# Antibody Fv design against a DUF3606 domain-containing protein

The target is a DUF3606 domain-containing protein from Methylobacteriaceae.

Target sequence: MADERSGVDGDPGGDPTAVVMREPRDRAYWARRFEVPVEQVQAAVEAVGPDPAQVAAHLGKPWPYEASGIV

Starting Fv, numbered sequentially along each chain: VH: QVQLVQSGAEVKKPGASVKVSCKASGYTSPYLSIHWVRQAPGQGLEWMGETFPNDGFTTYNEKFKGKATMTRDTSTSTAYMELSSLRSEDTAVYYCTIMPSFSLGLDYWGQGTLVTVSS VL: DIVMTQTPLSLSVTPGQPASISCRSSQSLLYSNGYSYLEWYLQKPGQSPKLLIYKASNRASGVPDRFSGSGSGTGFTLKISRVEAEDVGVYYCFQSYDETLTFGGGTKLEIK

Computed backbone of the complex, before any changes:
Amino acid sequence: MADERSGVDGDPGGDPTAVVMREPRDRAYWARRFEVPVEQVQAAVEAVGPDPAQVAAHLGKPWPYEASGIV
Amino acid sequence: QVQLVQSGAEVKKPGASVKVSCKASGYTSPYLSIHWVRQAPGQGLEWMGETFPNDGFTTYNEKFKGKATMTRDTSTSTAYMELSSLRSEDTAVYYCTIMPSFSLGLDYWGQGTLVTVSS
Amino acid sequence: DIVMTQTPLSLSVTPGQPASISCRSSQSLLYSNGYSYLEWYLQKPGQSPKLLIYKASNRASGVPDRFSGSGSGTGFTLKISRVEAEDVGVYYCFQSYDETLTFGGGTKLEIK
Repeated sequence: MADERSGVDGDPGGDPTAVVMREPRDRAYWARRFEVPVEQVQAAVEAVGPDPAQVAAHLGKPWPYEASGIV
Repeated sequence: QVQLVQSGAEVKKPGASVKVSCKASGYTSPYLSIHWVRQAPGQGLEWMGETFPNDGFTTYNEKFKGKATMTRDTSTSTAYMELSSLRSEDTAVYYCTIMPSFSLGLDYWGQGTLVTVSS
Repeated sequence: DIVMTQTPLSLSVTPGQPASISCRSSQSLLYSNGYSYLEWYLQKPGQSPKLLIYKASNRASGVPDRFSGSGSGTGFTLKISRVEAEDVGVYYCFQSYDETLTFGGGTKLEIK
């Protein structure tokens, strides 16, 4: 299937299918994507697993966003 | 086109505060943050932090926590950066800038706002 | 924080000659997708900075092809194949890999 990592940086394929928090870039991506501190994303993944929709729901955030066409 | 227009130059005395504005025009993504970058006279660029156009999230470079407060008004697409307890070393040009996606870099820059702190 | 170190601090180049600027990071900027999240900016005299290169080697829109970036991990190079008068200014490297973003100290390019 699609490479989980192909979308982490916002390149083609959209958001990754799993909230991975291993590398500094992963942590930076998801903290910015959910607009919360890294620590809150980490706690959410520990609480509900790495599914972005479930992480977003835990954080009280919408999922998914429709990205602007500006870029 | 995305454009960033900043408020005009400010001259302040030590101990005062200043609030710099940055109005974005054009379409902006809910993922886009507005970054603030400082440049003291004759010095390099320093990243100060970022705030998102949606409510709430602001990340500060540790160096500027307690000095800078970054806020925004979504109804006017305007970001603000307030500097408190100004000192002469806070004299600098302050830029706002946008990273259009996390993979593309800081591609849109305001014109800069000179803040001068003199006794 | 990731420290970005540029060399040289300044260089003076005869028009038409090549120039090369180096940047090293204190930590790897290489992400598992194969890209290094290193950018180059040019600040011309009296202007705001402008993006030249992103992801180490990709030219931003409108940037002439005489500018090229290379490198991966912790070592990066910006090359200008033939320097022109309009290239005068200060070049900064910048990492967008970490939560805290950092600039290099800058390299001033002048025309001899």

All structures and binding outcomes here are predictions from modelled complexes, not measurements.

## 1. VL Y37F

With VL Y37F, predicted binding is essentially unchanged, and the starting design remains the template. In CDR-L1, Tyr37 hydrogen-bonds to target Asp9 and rests against Asp9 and Arg25. Phenylalanine lacks the hydroxyl and loses that bond, but in a shifted pose it touches Gly10 and still meets Arg25. New hydrogen bonds from CDR-H3 to target Ser6 may offset the loss.

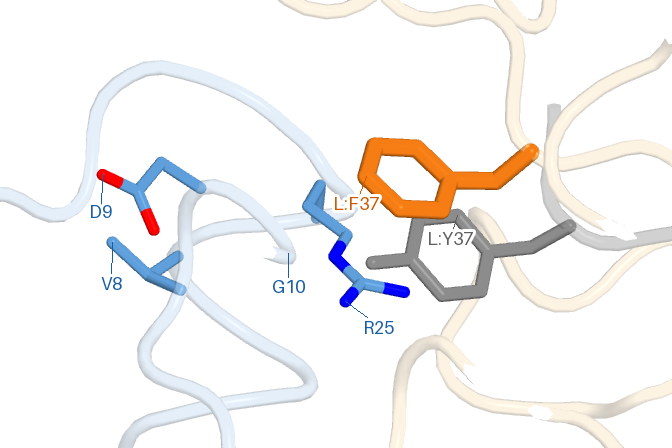
VL Y37F near target Asp9, Gly10 and Arg25, with the old side chain gray, the new one orange and target residues blue. Only one of the repeated predictions is pictured each time, with dashes for its possible hydrogen bonds; the text follows the consensus of the predictions, so the two can differ.

## 2. VH N54R

The modelled interface improves with VH N54R, and this candidate becomes the template. Asn54 in CDR-H2 hydrogen-bonds to target Glu35. The longer, positively charged arginine forms a salt bridge there and also lies against target Tyr65, which plausibly explains the gain. Elsewhere, VH Leu104 and Asp107 pick up target Arg5.

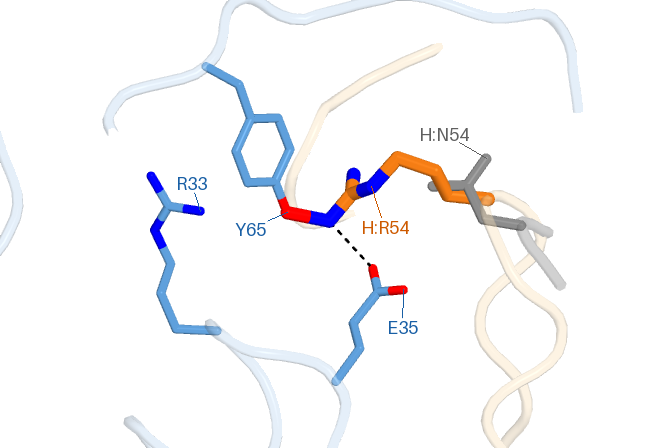
VH N54R near target Arg33, Glu35 and Tyr65, with the old binder laid onto the new pose.

## 3. VH E50Y

VH E50Y is far less likely to bind, by the model. Glu50 in CDR-H2 forms a salt bridge with target Arg32, whereas the tyrosine candidate has no reliable placement. Exchanging the acid for a bulky neutral ring probably leaves the arginine crowded and without its countercharge.

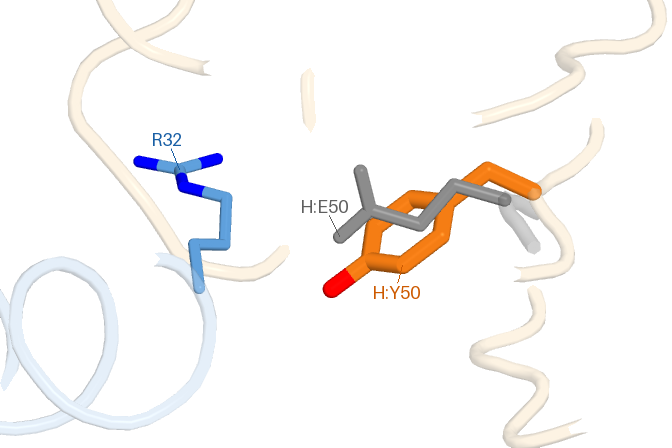
VH E50Y beside target Arg32.

## 4. VL Y37L

Predicted binding weakens sharply with VL Y37L. The template's tyrosine lies against target Arg25, but with leucine no convincing complex emerges. Since phenylalanine was tolerated earlier, the position seems to need a flat aromatic face, which a branched aliphatic side chain cannot offer.

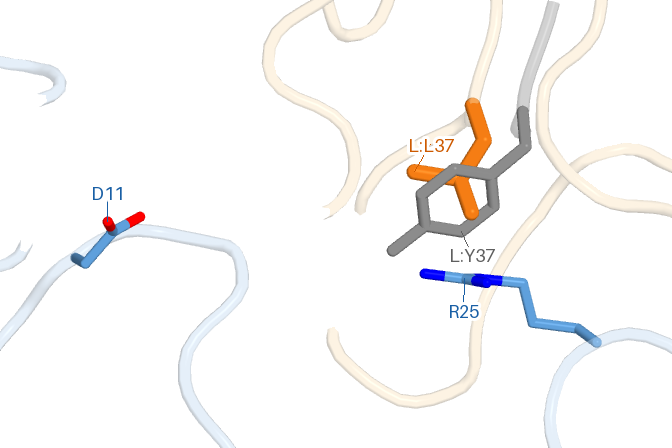
VL Y37L near target Asp11 and Arg25.

## 5. VH Y31K + VL K55S

VH Y31K + VL K55S is predicted to bind more weakly. Tyr31 in CDR-H1 touches and hydrogen-bonds to target Arg33, while lysine puts a positive charge beside that arginine. In CDR-L2, serine gives up the salt bridge from Lys55 to target Asp11. VL Tyr97 also loses its backbone bond to target Arg25. Either change could be responsible.

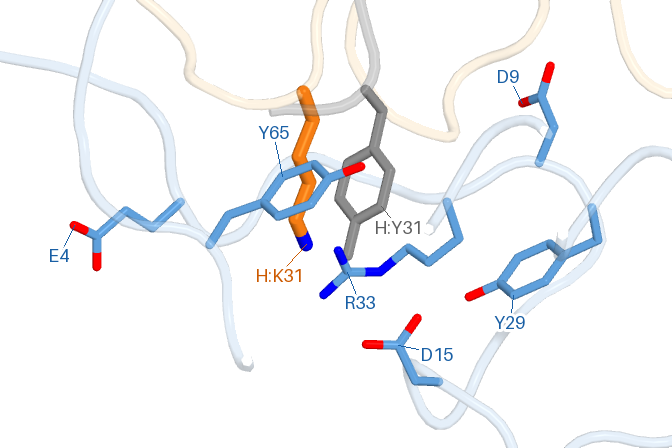
VH Y31K near target Tyr29, Arg33 and Tyr65.

## 6. VH R54S + VL L101E

With VH R54S + VL L101E, the modelled interface deteriorates severely, and no dependable pose remains. Serine is presumably too short to replace the contacts of Arg54 with target Glu35 and Tyr65. Leu101 in CDR-L3 only grazes target Arg32, and an acid there does not rescue the candidate. The two effects cannot be separated.

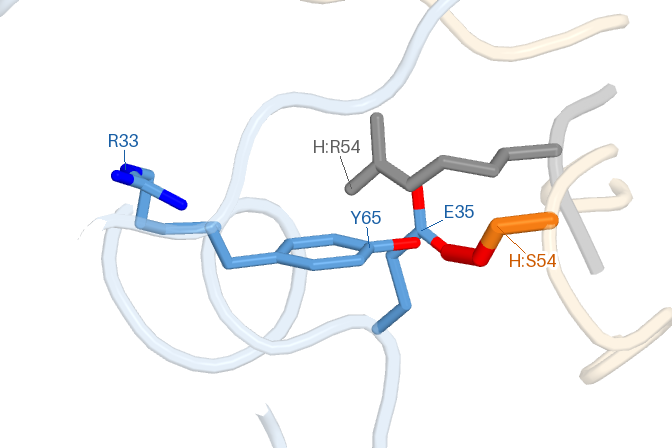
VH R54S near target Arg33, Glu35 and Tyr65.

## 7. VH G105A + VL E99Y

VH G105A + VL E99Y is predicted to bind more tightly and becomes the template, retaining VH Arg54. Position 105 in CDR-H3 makes no lasting target contact as either residue. In CDR-L3, Glu99 touches target Ala28 and Val38. Tyrosine instead covers Ala28, Ala31 and Arg32 along the helix, keeping the backbone hydrogen bond to Arg32. VH Met99 now meets Arg32 too. A ring should suit this patch of small nonpolar side chains, although this pair alone cannot assign the credit.

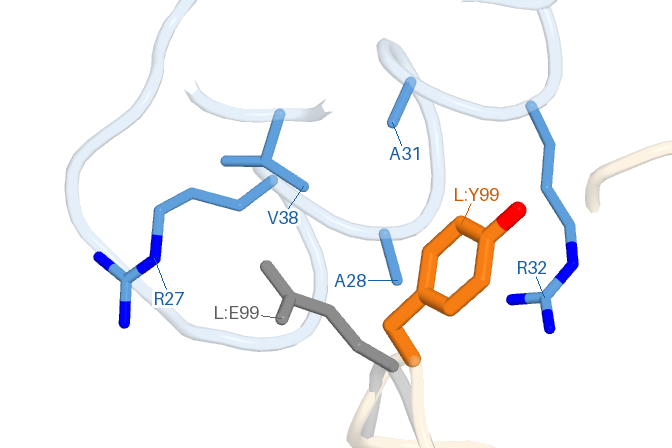
VL E99Y near target Ala28, Ala31, Arg32 and Val38.

## 8. VH S101D

By the model, VH S101D is about as likely to bind as the template, which stays. Ser101 in CDR-H3 has no stable target contact, and aspartate merely brushes target Ser6, apparently finding no partner for its charge. VH Phe102 loses contact with target Tyr29 at little evident cost.

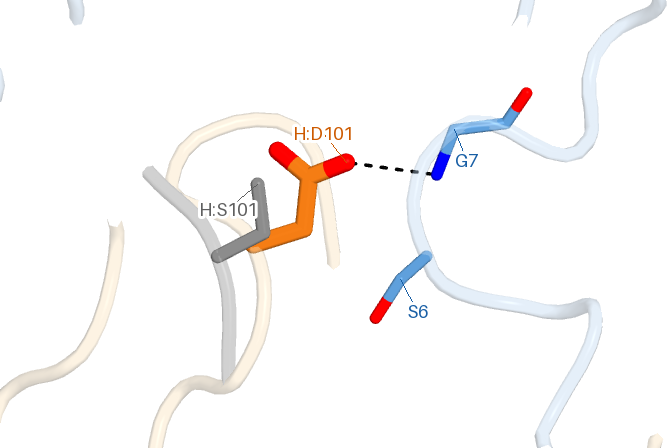
VH S101D near target Ser6 and Gly7.

## 9. VL S32V + VL Y97R

Much weaker binding is predicted for VL S32V + VL Y97R. Ser32 in CDR-L1 and Tyr97 in CDR-L3 both hydrogen-bond to target Glu23. Tyr97 also lies on target Pro24 and Arg25 and bonds to the Arg25 backbone. In the candidate's different pose, these bonds are gone and valine touches target Pro16 and Val20. Arginine gains a salt bridge to target Asp26 but sits near the positive Arg25, which appears a poor trade.

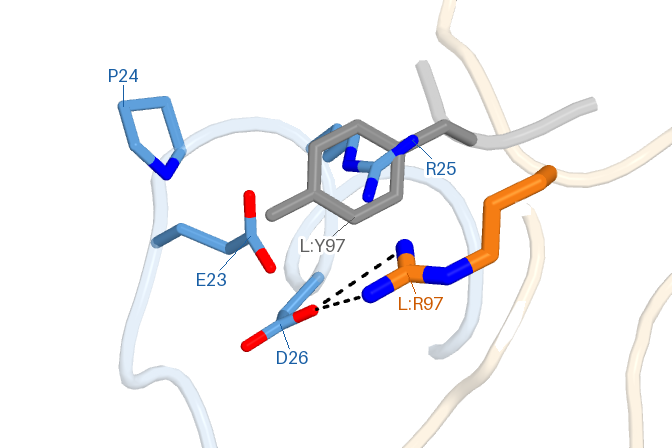
VL Y97R near target Glu23, Pro24, Arg25 and Asp26.

## 10. VH T28N + VL S32D

VH T28N + VL S32D makes binding far less likely in the model. Position 28 in CDR-H1 has no consistent target contact before or after. Aspartate at VL 32 loses the serine's hydrogen bond to target Glu23, and the Fv docks differently. Repulsion between the acids is a plausible cause, though the VH change may contribute.

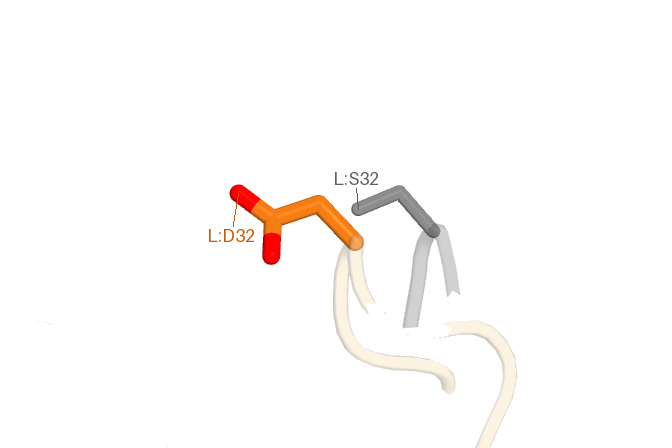
VL S32D, with the old binder laid onto the new pose and no target residue close enough to draw.

## 11. VH F57Y + VL Y99F

The modelled interface deteriorates greatly with VH F57Y + VL Y99F. One ring gains a hydroxyl and the other loses one. Position 57 in CDR-H2 still lies on target Glu35, Val36 and Pro37, and VL 99 keeps its helix contacts and backbone bond. The contacts do not explain this result.

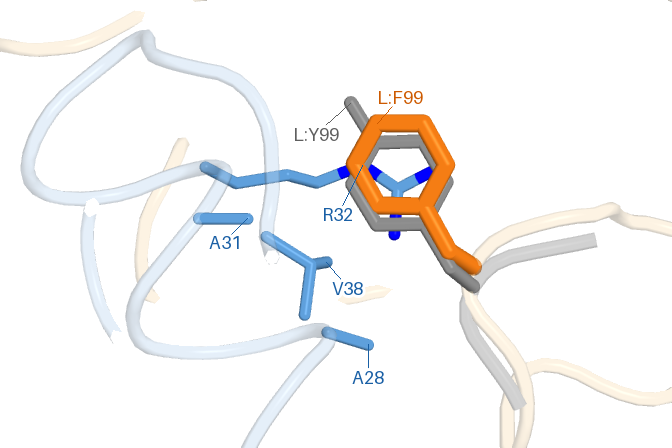
VL Y99F near target Ala28, Ala31, Arg32 and Val38.

## 12. VH R54Q + VL Y99K

VH R54Q + VL Y99K is predicted to bind far more weakly. In the current template, Arg54 rests on and hydrogen-bonds to target Tyr65. Glutamine instead bonds to target Gln40 in a different pose. Lysine at VL 99 keeps the backbone bond to target Arg32 but loses the ring's packing on the helix. Both losses may matter.

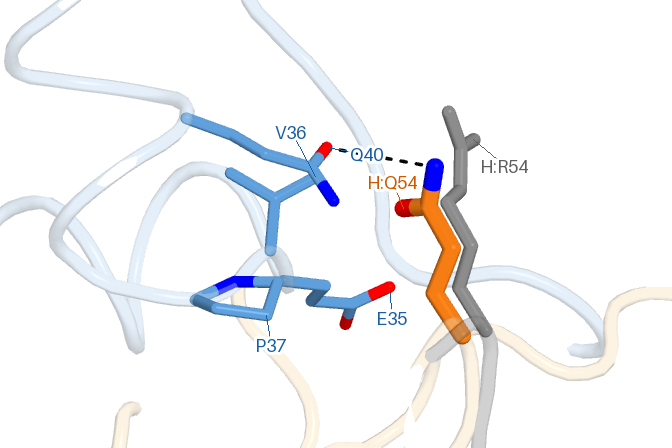
VH R54Q near target Glu35, Pro37 and Gln40, with the old binder laid onto the new pose.

## 13. VH P53W + VL Y99A

The model finds VH P53W + VL Y99A much less likely to bind. Pro53 in CDR-H2 has no regular target contact, while tryptophan reaches target Ser68 and Ile70. Alanine at VL 99 retains only target Ala28. VH Glu50 also loses its packing on target Arg32, and VH Phe57 on Glu35. The new peripheral contacts seem unable to make up for these central losses.

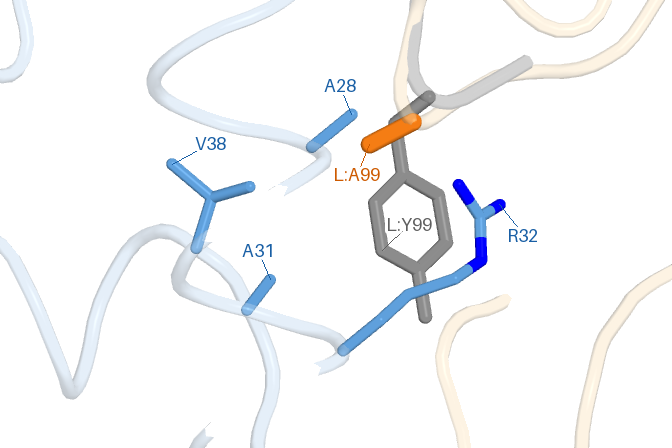
VL Y99A near target Ala28, Ala31, Arg32 and Val38.

## 14. VL Y37F

On the current template, VL Y37F again leaves predicted binding about the same and is not carried forward. Both rings lie against target Arg25, supporting the inference that the ring matters here and the hydroxyl is dispensable.

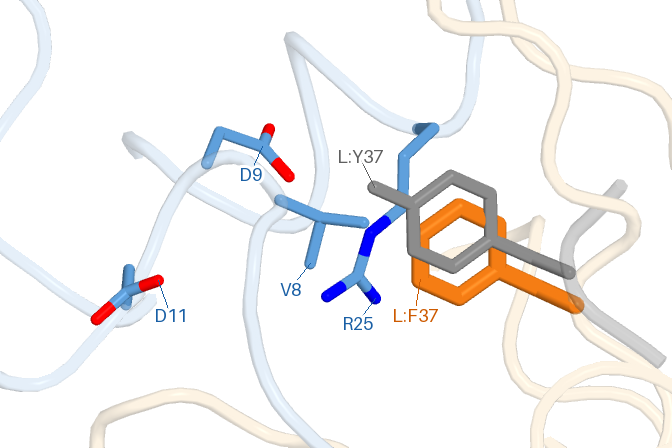
VL Y37F near target Asp9, Asp11 and Arg25.

## 15. VH F52M + VH D55E

VH F52M + VH D55E, both in CDR-H2, brings a steep fall in predicted binding. Methionine touches target Arg32 and Glu35, as phenylalanine does. Glutamate keeps the salt bridge to target Lys61 and adds hydrogen bonds to Glu35, through backbone, and Tyr65. However, VH Met99 and VL Tyr99 lose their packing on target Arg32. A looser fit around that arginine may outweigh the added bonds.

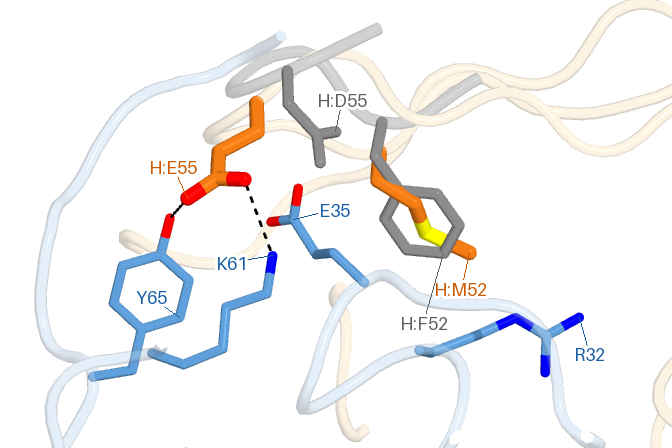
VH F52M + VH D55E near target Arg32, Glu35, Lys61 and Tyr65.

## 16. VH S103Y + VL Y37Q

With VH S103Y + VL Y37Q, binding is far less likely, and the model settles on no clear pose. Ser103 in CDR-H3 only skims target Arg25, so tyrosine might crowd it. Glutamine removes the VL ring that lies against the same arginine. This fits the earlier leucine result, though neither change is isolated.

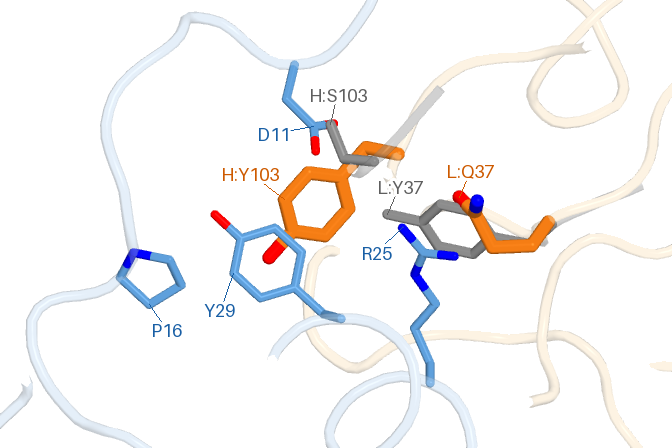
VH S103Y + VL Y37Q near target Asp11, Arg25 and Tyr29, with the candidate laid onto the template's pose.

## 17. VL Y99E

Reverting through VL Y99E makes the modelled interface deteriorate markedly. Glutamate returns to target Ala28 and Val38 and keeps the backbone bond to Arg32, but loses the packing on Ala31 and Arg32. Because VH Ala105 is still present, this isolates the tyrosine's value and suggests that it drove the gain in candidate 7.

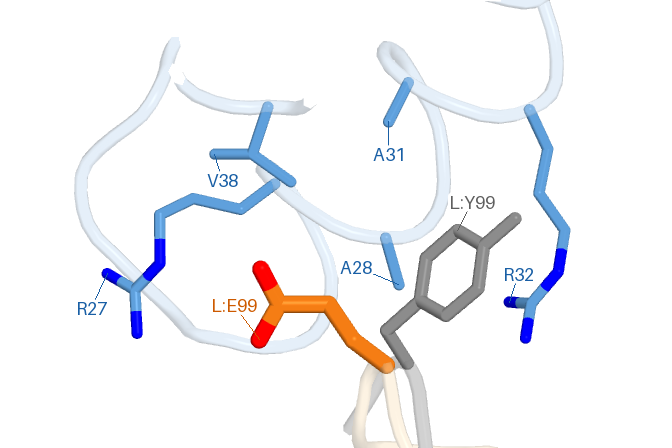
VL Y99E near target Ala28, Ala31, Arg32 and Val38.

## 18. VH Y27E + VL Y31R

VH Y27E + VL Y31R is expected to bind much more weakly and yields no trustworthy pose. Tyr27 in CDR-H1 makes only glancing contact with target Ile70. Tyr31 in CDR-L1 lies across target Glu23, Arg25 and Asp26 and hydrogen-bonds to Asp26. Arginine could complement those acids, but it sacrifices the ring and may repel Arg25. The VH change could also contribute.

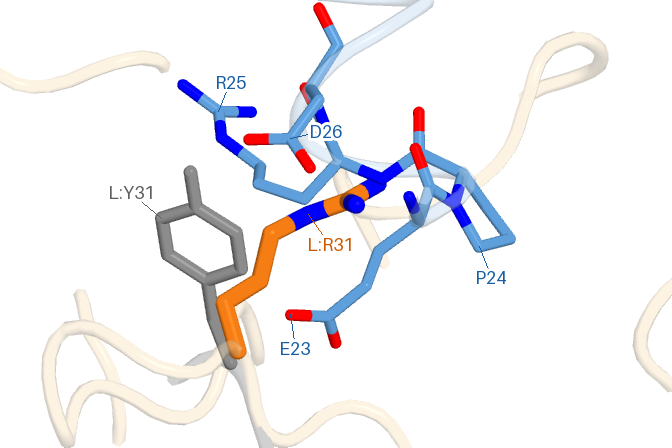
VL Y31R near target Glu23, Arg25 and Asp26, with the candidate laid onto the template's pose.

## What the predictions favor

The best design is candidate 7, carrying VH N54R + VH G105A + VL E99Y. It is far more likely to bind than the starting design, by the model, although confidence in its interface is only moderate.

Final sequence: VH: QVQLVQSGAEVKKPGASVKVSCKASGYTSPYLSIHWVRQAPGQGLEWMGETFPRDGFTTYNEKFKGKATMTRDTSTSTAYMELSSLRSEDTAVYYCTIMPSFSLALDYWGQGTLVTVSS VL: DIVMTQTPLSLSVTPGQPASISCRSSQSLLYSNGYSYLEWYLQKPGQSPKLLIYKASNRASGVPDRFSGSGSGTGFTLKISRVEAEDVGVYYCFQSYDYTLTFGGGTKLEIK

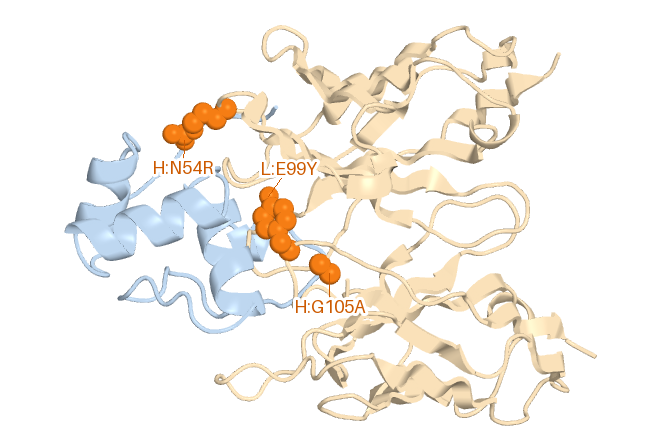
The final complex, with the target pale blue, the binder pale orange and the side chains that differ from the start as orange spheres.

The predictions favor a binder that encloses two target arginines. Around Arg32, they call for an acid at VH 50 and tyrosine at VL 99, backed by VH Phe52, Met99 and Phe102. Around Arg25, they favor an aromatic ring at VL 37, either tyrosine or phenylalanine. VL Tyr31, Ser32 and Tyr97 also appear worth keeping for their hydrogen bonds to target Glu23 and Asp26, though they were changed only in pairs.

On the other flank, arginine is favored at VH 54, within reach of target Glu35 and Tyr65. Nearby, VH Phe57 covers target Glu35 to Pro37, and VH Asp55 pairs with target Lys61.

The models argue against removing the rings at VL 37 and 99 or the acid at VH 50. More tentatively, they disfavor positive charges beside target Arg25 or Arg33, an acid facing target Glu23, and new contacts gained at the expense of packing around target Arg32.